User: The target is an HPt domain-containing protein from Methylobacterium: MVQDAPDRPAPPVYDSRTLEELEGIFGRTRLMDLLDRLKTEIGERLQAPVAERAALGQDAHTLLSVSGSLGFLDLSSRCSEVERACLQGADLTAPLAAARKSAATAVAAIRALQDRT
The starting antibody Fv is: VH: QVQLVQSGAEVKKPGASVKVSCKASGYISKNVYISWVRQAPGQGIEWMGWIKLYSGETNYAQKVQGRVTMTTDRSTSTAYMDLRSLRSDDTAVYYCARERIRLGKRGGFYPVLDVWGQGTTVTVSS VL: DVVMTQSPLSLPVTLGQPASISCRSSQSLLNSFGINLLNWFQQRPGQSPRRLIYKASSRASGVPDRFSGSGSGTDFTLKISRVEAEDVGFYYCMQTFRLPYTFGGGTKVEIK

Modelled complex:
Amino acid sequence: MVQDAPDRPAPPVYDSRTLEELEGIFGRTRLMDLLDRLKTEIGERLQAPVAERAALGQDAHTLLSVSGSLGFLDLSSRCSEVERACLQGADLTAPLAAARKSAATAVAAIRALQDRT
Amino acid sequence: QVQLVQSGAEVKKPGASVKVSCKASGYISKNVYISWVRQAPGQGIEWMGWIKLYSGETNYAQKVQGRVTMTTDRSTSTAYMDLRSLRSDDTAVYYCARERIRLGKRGGFYPVLDVWGQGTTVTVSS
Amino acid sequence: DVVMTQSPLSLPVTLGQPASISCRSSQSLLNSFGINLLNWFQQRPGQSPRRLIYKASSRASGVPDRFSGSGSGTDFTLKISRVEAEDVGFYYCMQTFRLPYTFGGGTKVEIK
């Protein structure tokens, strides 16, 4: 039986090299605090009901920076798409759904990382 | 504005212990970390570890692990550094410093030691 | 541990003239986001360290523009464009790339 091995698999939820670097800089306790910060930011900025496009655009910008800095590159990319749609006045349905799906996956991964003590 | 005020100078004999306090004043968030460093006379600066003020979680430098205990009193916003089994080469000025984690403009986290206590001289002599 | 090496150890300068202090690390301090995790501190006798430079080249709040930092990776420089009497003291580089944080041995700046 031969498995398919695509040349470019789907991006991982997070880049483990980034988290290893941050652990070297800050230690595990502070890395866990930064991951808690991302969970909080997701809840406050992305998963709350949308009040207005300008606010969502600013929140998406904050989230792409925090998530990208922690190596959650898919979430960061999806938040960039939300920001772009807000700035362009484009339909938010697909970008916001994609970002919220990526965020749910990121939160689950963060909880798994925090449980590995 | 945050200030860090340390306890006064100590003179100790070898084998004794010393406990230095570092009181933070002003607004103190739950994510404040206090780093401890020391500087022996005419010498450079050595990092000893940090403590998270709110939770009491610590990270000790290997050189002092086993002899140092850092604690906090959250109600008074005070961090403590207790160094045991003192030797003459523990003679130093001990500093506490507030450590913050900043996010760069283009992303990336980095630490900053932005507020320093005034220092506490500990002299260990027979 | 990351070893930090400063030179010179003693730097006598003429008032009003430039000063330059070198700091070398045993490994690169440049992280994956393009940040050099290298700091410079000033310490006057009997005083606590004062933050001068962070991220290798960013001046801390309240630091005069005669102070500048440069370099990347393993080689870093602190410059004082025109030394003033108040600049006398010790200068330390410090890496925050990896625990334990480590300092250079220090450079004593003094007026000739």
Where do they meet?

Advisor: On a mostly helical site spanning target T18 to R37 and S65 to L70, where hydrophobic I25, F26, L34 and L70 lie alongside charged E21, R30 and D33. All structures and outcomes here are computed, not measured. Numbering is sequential along each chain, and binder residues carry VH or VL. Each step is compared with the parent, the best design so far.

User: Should I expect VH G107F + G108E to boost binding?

Advisor: No, expect a steep decline. In the parent, VH G107 grazes target S65 and S69, and the VH G108 backbone hydrogen-bonds to S69. The variant has no reliable pose; perhaps this stretch lacks room for large side chains.

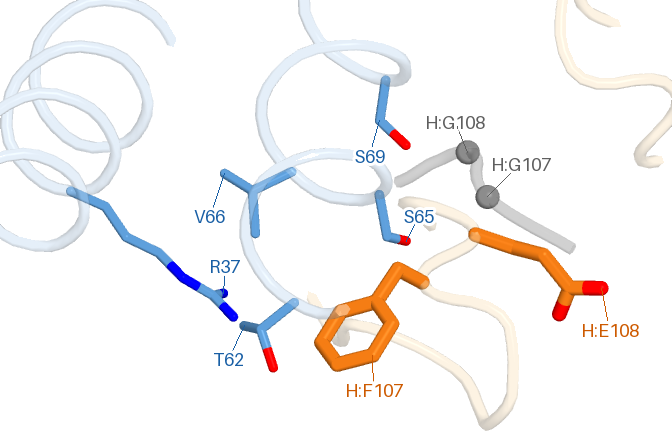
VH G107F + G108E on the parent's pose near target S65, V66 and S69, with old side chains gray, new ones orange and target residues blue. The close-ups each come from a single predicted structure, whose polar contacts are dashed; only those that persist from model to model count as bonds in the text.

User: How would VH W50E + F109L fare?

Advisor: Likely far worse than the parent. VH E50 gains a salt bridge to target R30 but gives up tryptophan's packing on T29 and R30. VH L109 keeps target L34 and L70 but loses F26 and S69. Lost packing may outweigh the new charge pair.

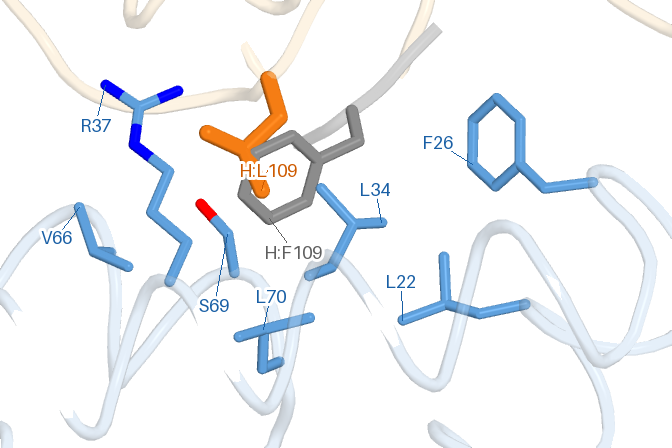
VH F109L among target F26, L34, S69 and L70.

User: Characterise the effect of VH Y33R + I101Y.

Advisor: Strongly unfavourable, with no dependable pose predicted. VH Y33 ordinarily rests on target R30 and hydrogen-bonds to D33, while VH I101 fits against F26, R30 and L34. Either replacement could upset that close fit.

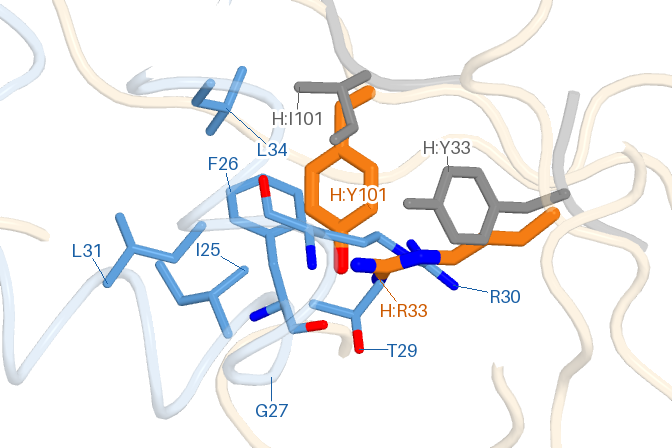
VH Y33R + I101Y on the parent's pose near target F26, R30 and L34.

User: Would ordering VH L103I + G107A give me a better binder?

Advisor: No, a much worse one is predicted. Light touches become firmer, VH I103 against target R37, S65 and V66, and VH A107 against S69. However, VH P111 leaves target I25 and VL L99 loses its backbone hydrogen bond to G24, suggesting a cost across the site.

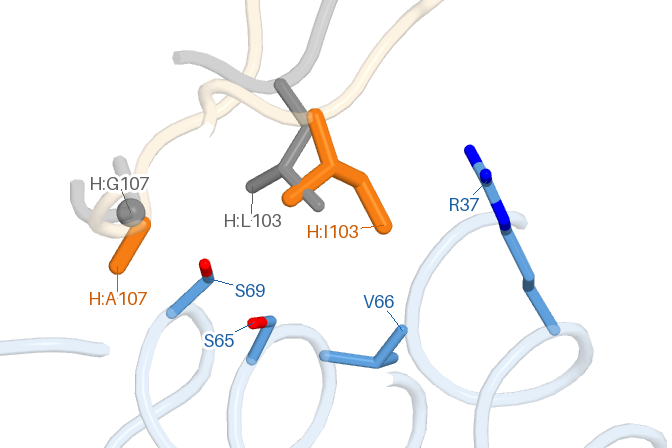
VH L103I + G107A beside target R37, S65, V66 and S69.

User: Any binding penalty from VL L37A + R98K?

Advisor: Yes, a predicted penalty. VL L37's packing on target I25 and VL R98's faint contact with G24 both vanish, alanine presumably being too short. VH P111 also loses target I25, and VL F33 loses G68.

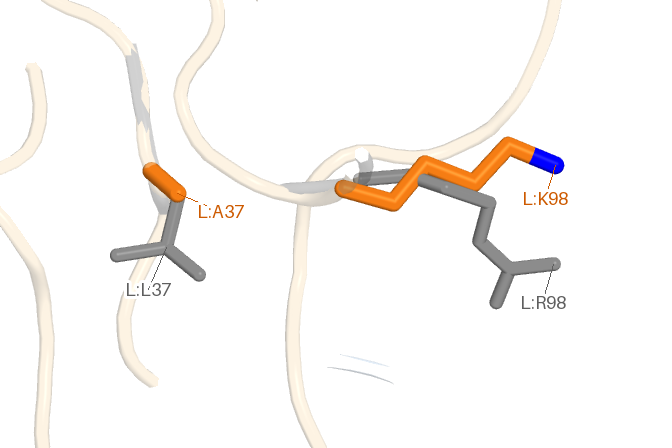
VL L37A + R98K, with the parent laid onto the new pose and no target residue close enough to draw.

User: Tighter or looser binding after VH F109L + VL F97Y?

Advisor: Tighter, by prediction, so this becomes the parent. VL F97 only skims target E21, whereas tyrosine packs there and hydrogen-bonds to it. VL Y101 gains a hydrogen bond to the target I25 backbone. VH L109 loses target L34 but holds F26, S69 and L70, so leucine is tolerable in this pairing.

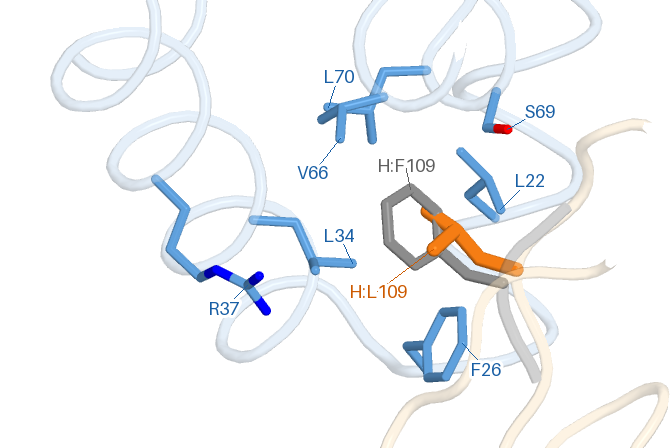
VH F109L with target F26, L34, S69 and L70.

User: Should I expect a boost from VH Y110M + VL N31H?

Advisor: No, expect a large drop. VL H31 lies against target E21 and I25, where asparagine just brushes E21, but VL F33 loses G68 and S69, possibly displaced by the new ring. VH M110 also loses tyrosine's slight contact with target F26.

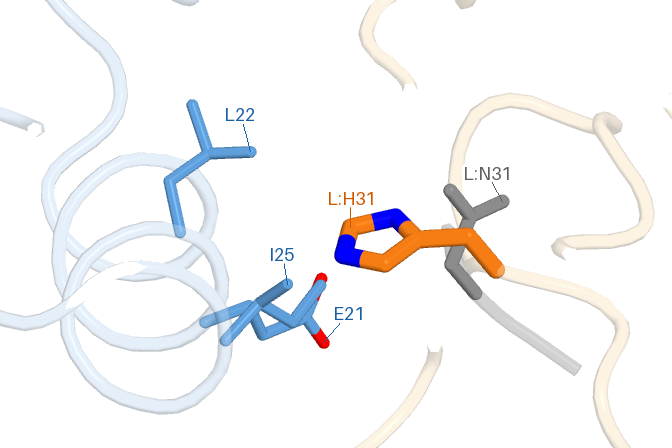
VL N31H next to target E21, L22 and I25.

User: Were the binder to carry VH Y33F + G108Y, how would it do?

Advisor: Likely much worse. VH F33 still covers target R30 but lacks the hydroxyl that bonds to D33. VH Y108 loses glycine's backbone bond to target S69 and gains nothing, while VL Y97 lets go of E21.

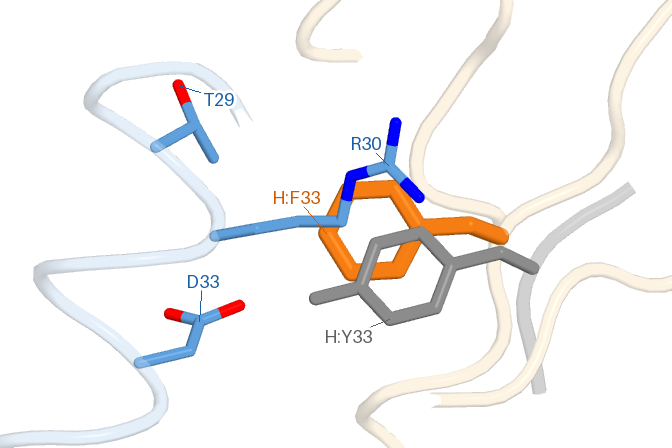
VH Y33F beside target T29, R30 and D33.

User: What is the effect of VL L99Y + Y101F?

Advisor: Unfavourable: predicted binding suffers. VL Y99 stays on target F26 and trades the backbone bond to G24 for a hydrogen bond to R30. VL F101 has no hydroxyl to offer the target I25 backbone. The pose moves, and VH L109 loses target L70.

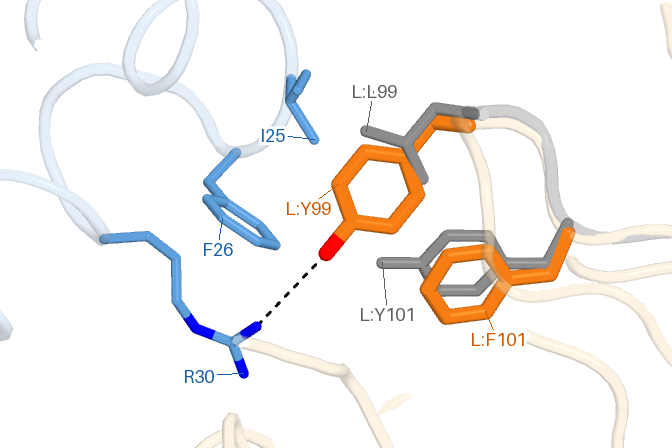
VL L99Y + Y101F near target I25, F26 and R30, with the parent laid onto the new pose.

User: Would VH E99R + Y110S be a better binder to order?

Advisor: No, it is predicted to be far worse, without a trustworthy pose. VH E99 forms a salt bridge with target R30, so arginine there probably turns attraction into repulsion. Serine also removes the VH Y110 ring that grazes target F26.

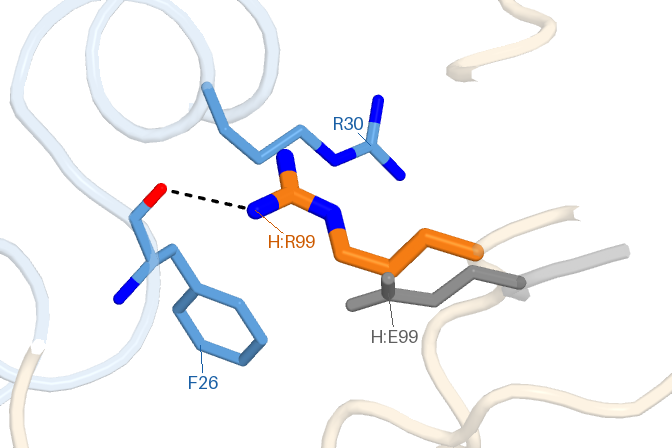
VH E99R with target F26 and R30.

User: Does VH E99D + VL L99Y carry a penalty?

Advisor: None; a gain is predicted, making this the parent. VH D99 keeps the salt bridge to target R30 and adds a backbone hydrogen bond with it. VL Y99 remains against target F26 and now bonds to its backbone instead of G24's. VL Y97 exchanges its bond to target E21 for packing on I25, and VH E57 gains a bond to T29. Given its earlier showing, the value of VL L99Y seems to depend on context.

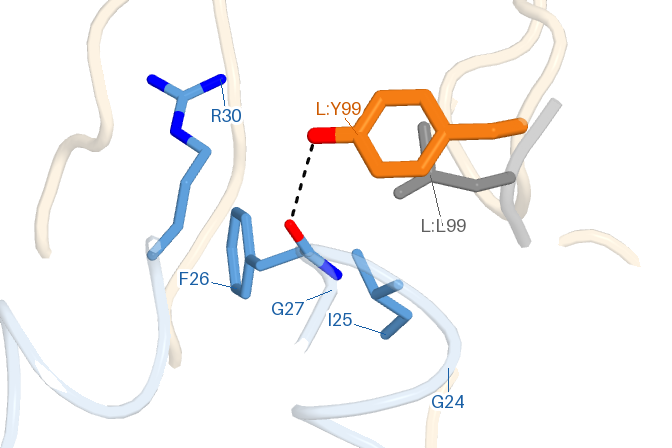
VL L99Y near target G24, F26 and R30.

User: Tighter or looser with VH R100Y + L103E?

Advisor: Neither, as modelled, so the parent stays. VH Y100, like arginine, hardly reaches target R30. Where leucine packs on target S65 and V66, VH E103 hydrogen-bonds to S65, S69 and the V66 backbone. Those bonds may only repay the cost of stripping water from a charge.

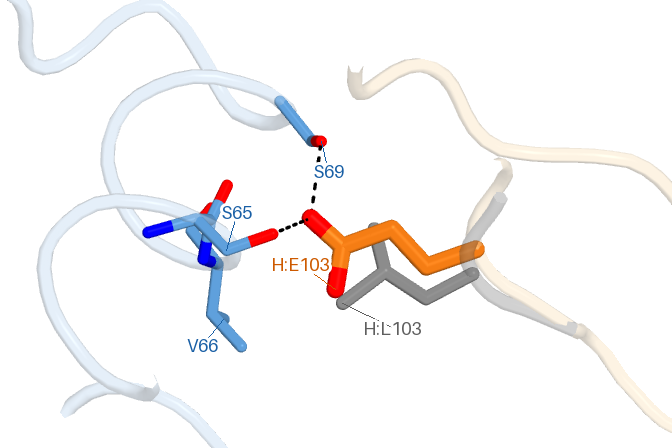
VH L103E against target S65, V66 and S69.

User: Is VH Y33I + G107V likely to boost binding?

Advisor: No, expect a sharp decline. VH I33 loses both target R30 and D33, and VH V107 loses glycine's light touch on S65 and S69. The pose shifts, and VH E57's bond to target T29 breaks.

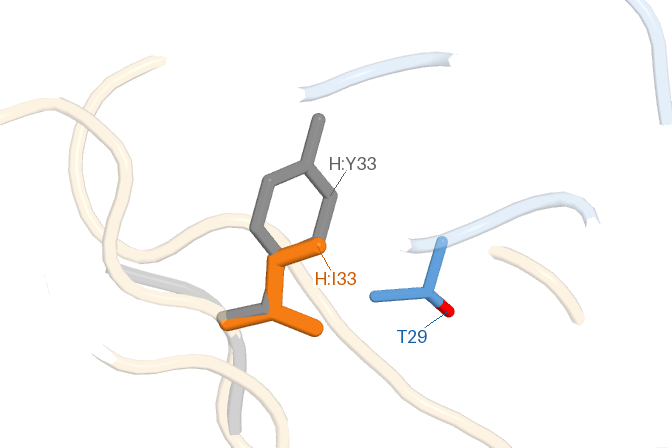
VH Y33I near target T29, with the parent laid onto the new pose.

User: How would VH E57V + VL L30V compare with the parent?

Advisor: Likely on par, so it is not kept. VH V57 still packs on target T29 without glutamate's hydrogen bond, suggesting that bond is dispensable. VL position 30 makes no lasting contact either way.

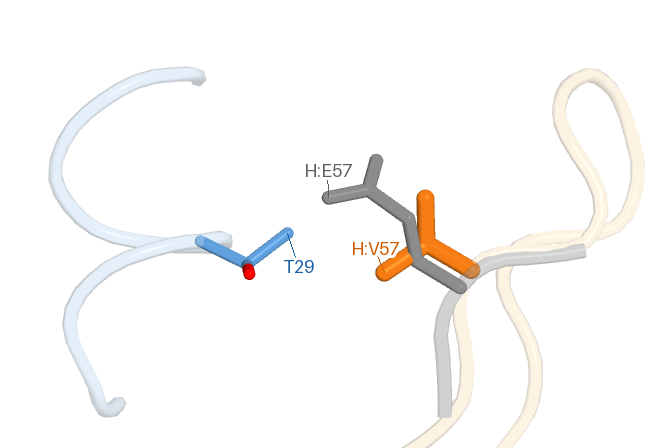
VH E57V beside target T29.

User: Characterise VH G107T + VL R98F.

Advisor: Unfavourable in the prediction. VH T107 skims target S65 and S69 as glycine does, VL F98 loses a faint contact with G24, and VL Y97 regains its bond to E21. These contacts do not explain the decline.

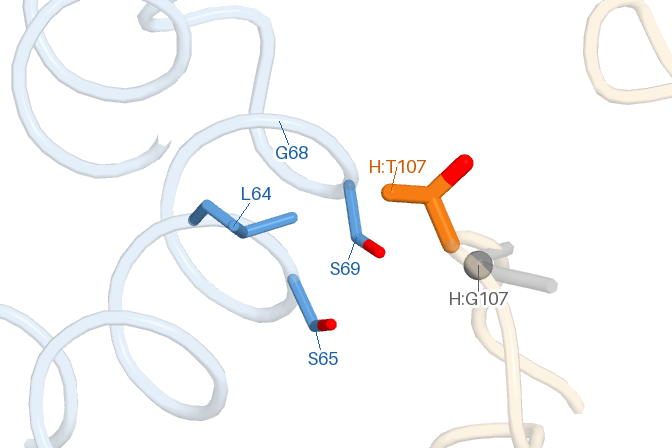
VH G107T near target S65, G68 and S69.

User: Would ordering VH L109F + P111A get me a better binder?

Advisor: Yes, a better one is predicted, and it becomes the parent. The restored VH F109 trades target L22 for L34 while holding F26, S69 and L70. VH A111 touches target F26 more lightly than proline. The ring may fill this hydrophobic patch better, or alanine may relax the loop.

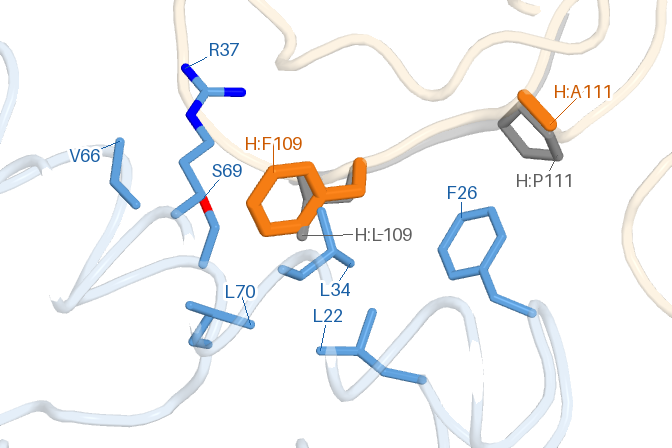
VH L109F + P111A among target L22, F26, L34 and L70.

User: Any penalty from VH I101Q + VL F33Y?

Advisor: Yes, a heavy predicted penalty, with no reliable pose. Glutamine puts a polar group where VH I101 meets target F26, R30 and L34. Tyrosine adds a hydroxyl where VL F33 lies against target T18, G68 and S69. Either could be responsible.

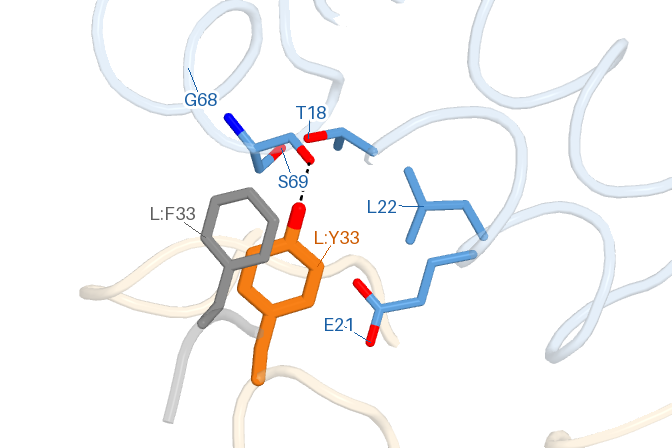
VL F33Y beside target T18, G68 and S69.

User: Which design is best overall?

Advisor: The one carrying VH E99D + P111A and VL F97Y + L99Y. It has a confidently modelled interface and is predicted to bind far better than the start: VH: QVQLVQSGAEVKKPGASVKVSCKASGYISKNVYISWVRQAPGQGIEWMGWIKLYSGETNYAQKVQGRVTMTTDRSTSTAYMDLRSLRSDDTAVYYCARDRIRLGKRGGFYAVLDVWGQGTTVTVSS VL: DVVMTQSPLSLPVTLGQPASISCRSSQSLLNSFGINLLNWFQQRPGQSPRRLIYKASSRASGVPDRFSGSGSGTDFTLKISRVEAEDVGFYYCMQTYRYPYTFGGGTKVEIK

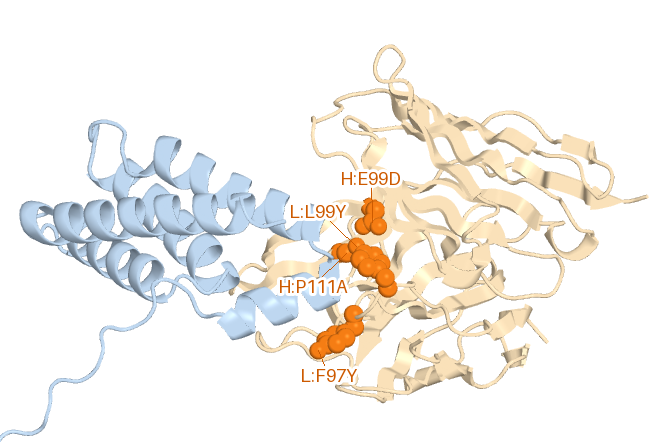
The final complex, with the target pale blue, the binder pale orange and side chains that differ from the start as orange spheres.

User: What does this target want from a binder?

Advisor: Substitutions come in pairs here, so individual preferences are inferences. The predictions favor hydrophobic cover for target F26, L34 and L70 from VH I101 and F109, with VL L37 on target I25 and VL F33 against G68 and S69. Around target R30 and D33, they favor an acid at VH 99, the rings of VH Y33 and W50, and the VH K52 salt bridge. Tyrosines at VL 97 and 99 suit target I25 and F26.

They favor keeping glycine at VH 107 and 108, since every variant replacing either fares worse. VH 57 and 103 tolerate some change. Avoid a positive charge at VH 99, polar or bulkier residues at VH 101, and removing the hydroxyl of VH Y33 or VL Y101. Extra hydrogen bonds alone do not ensure better predicted binding.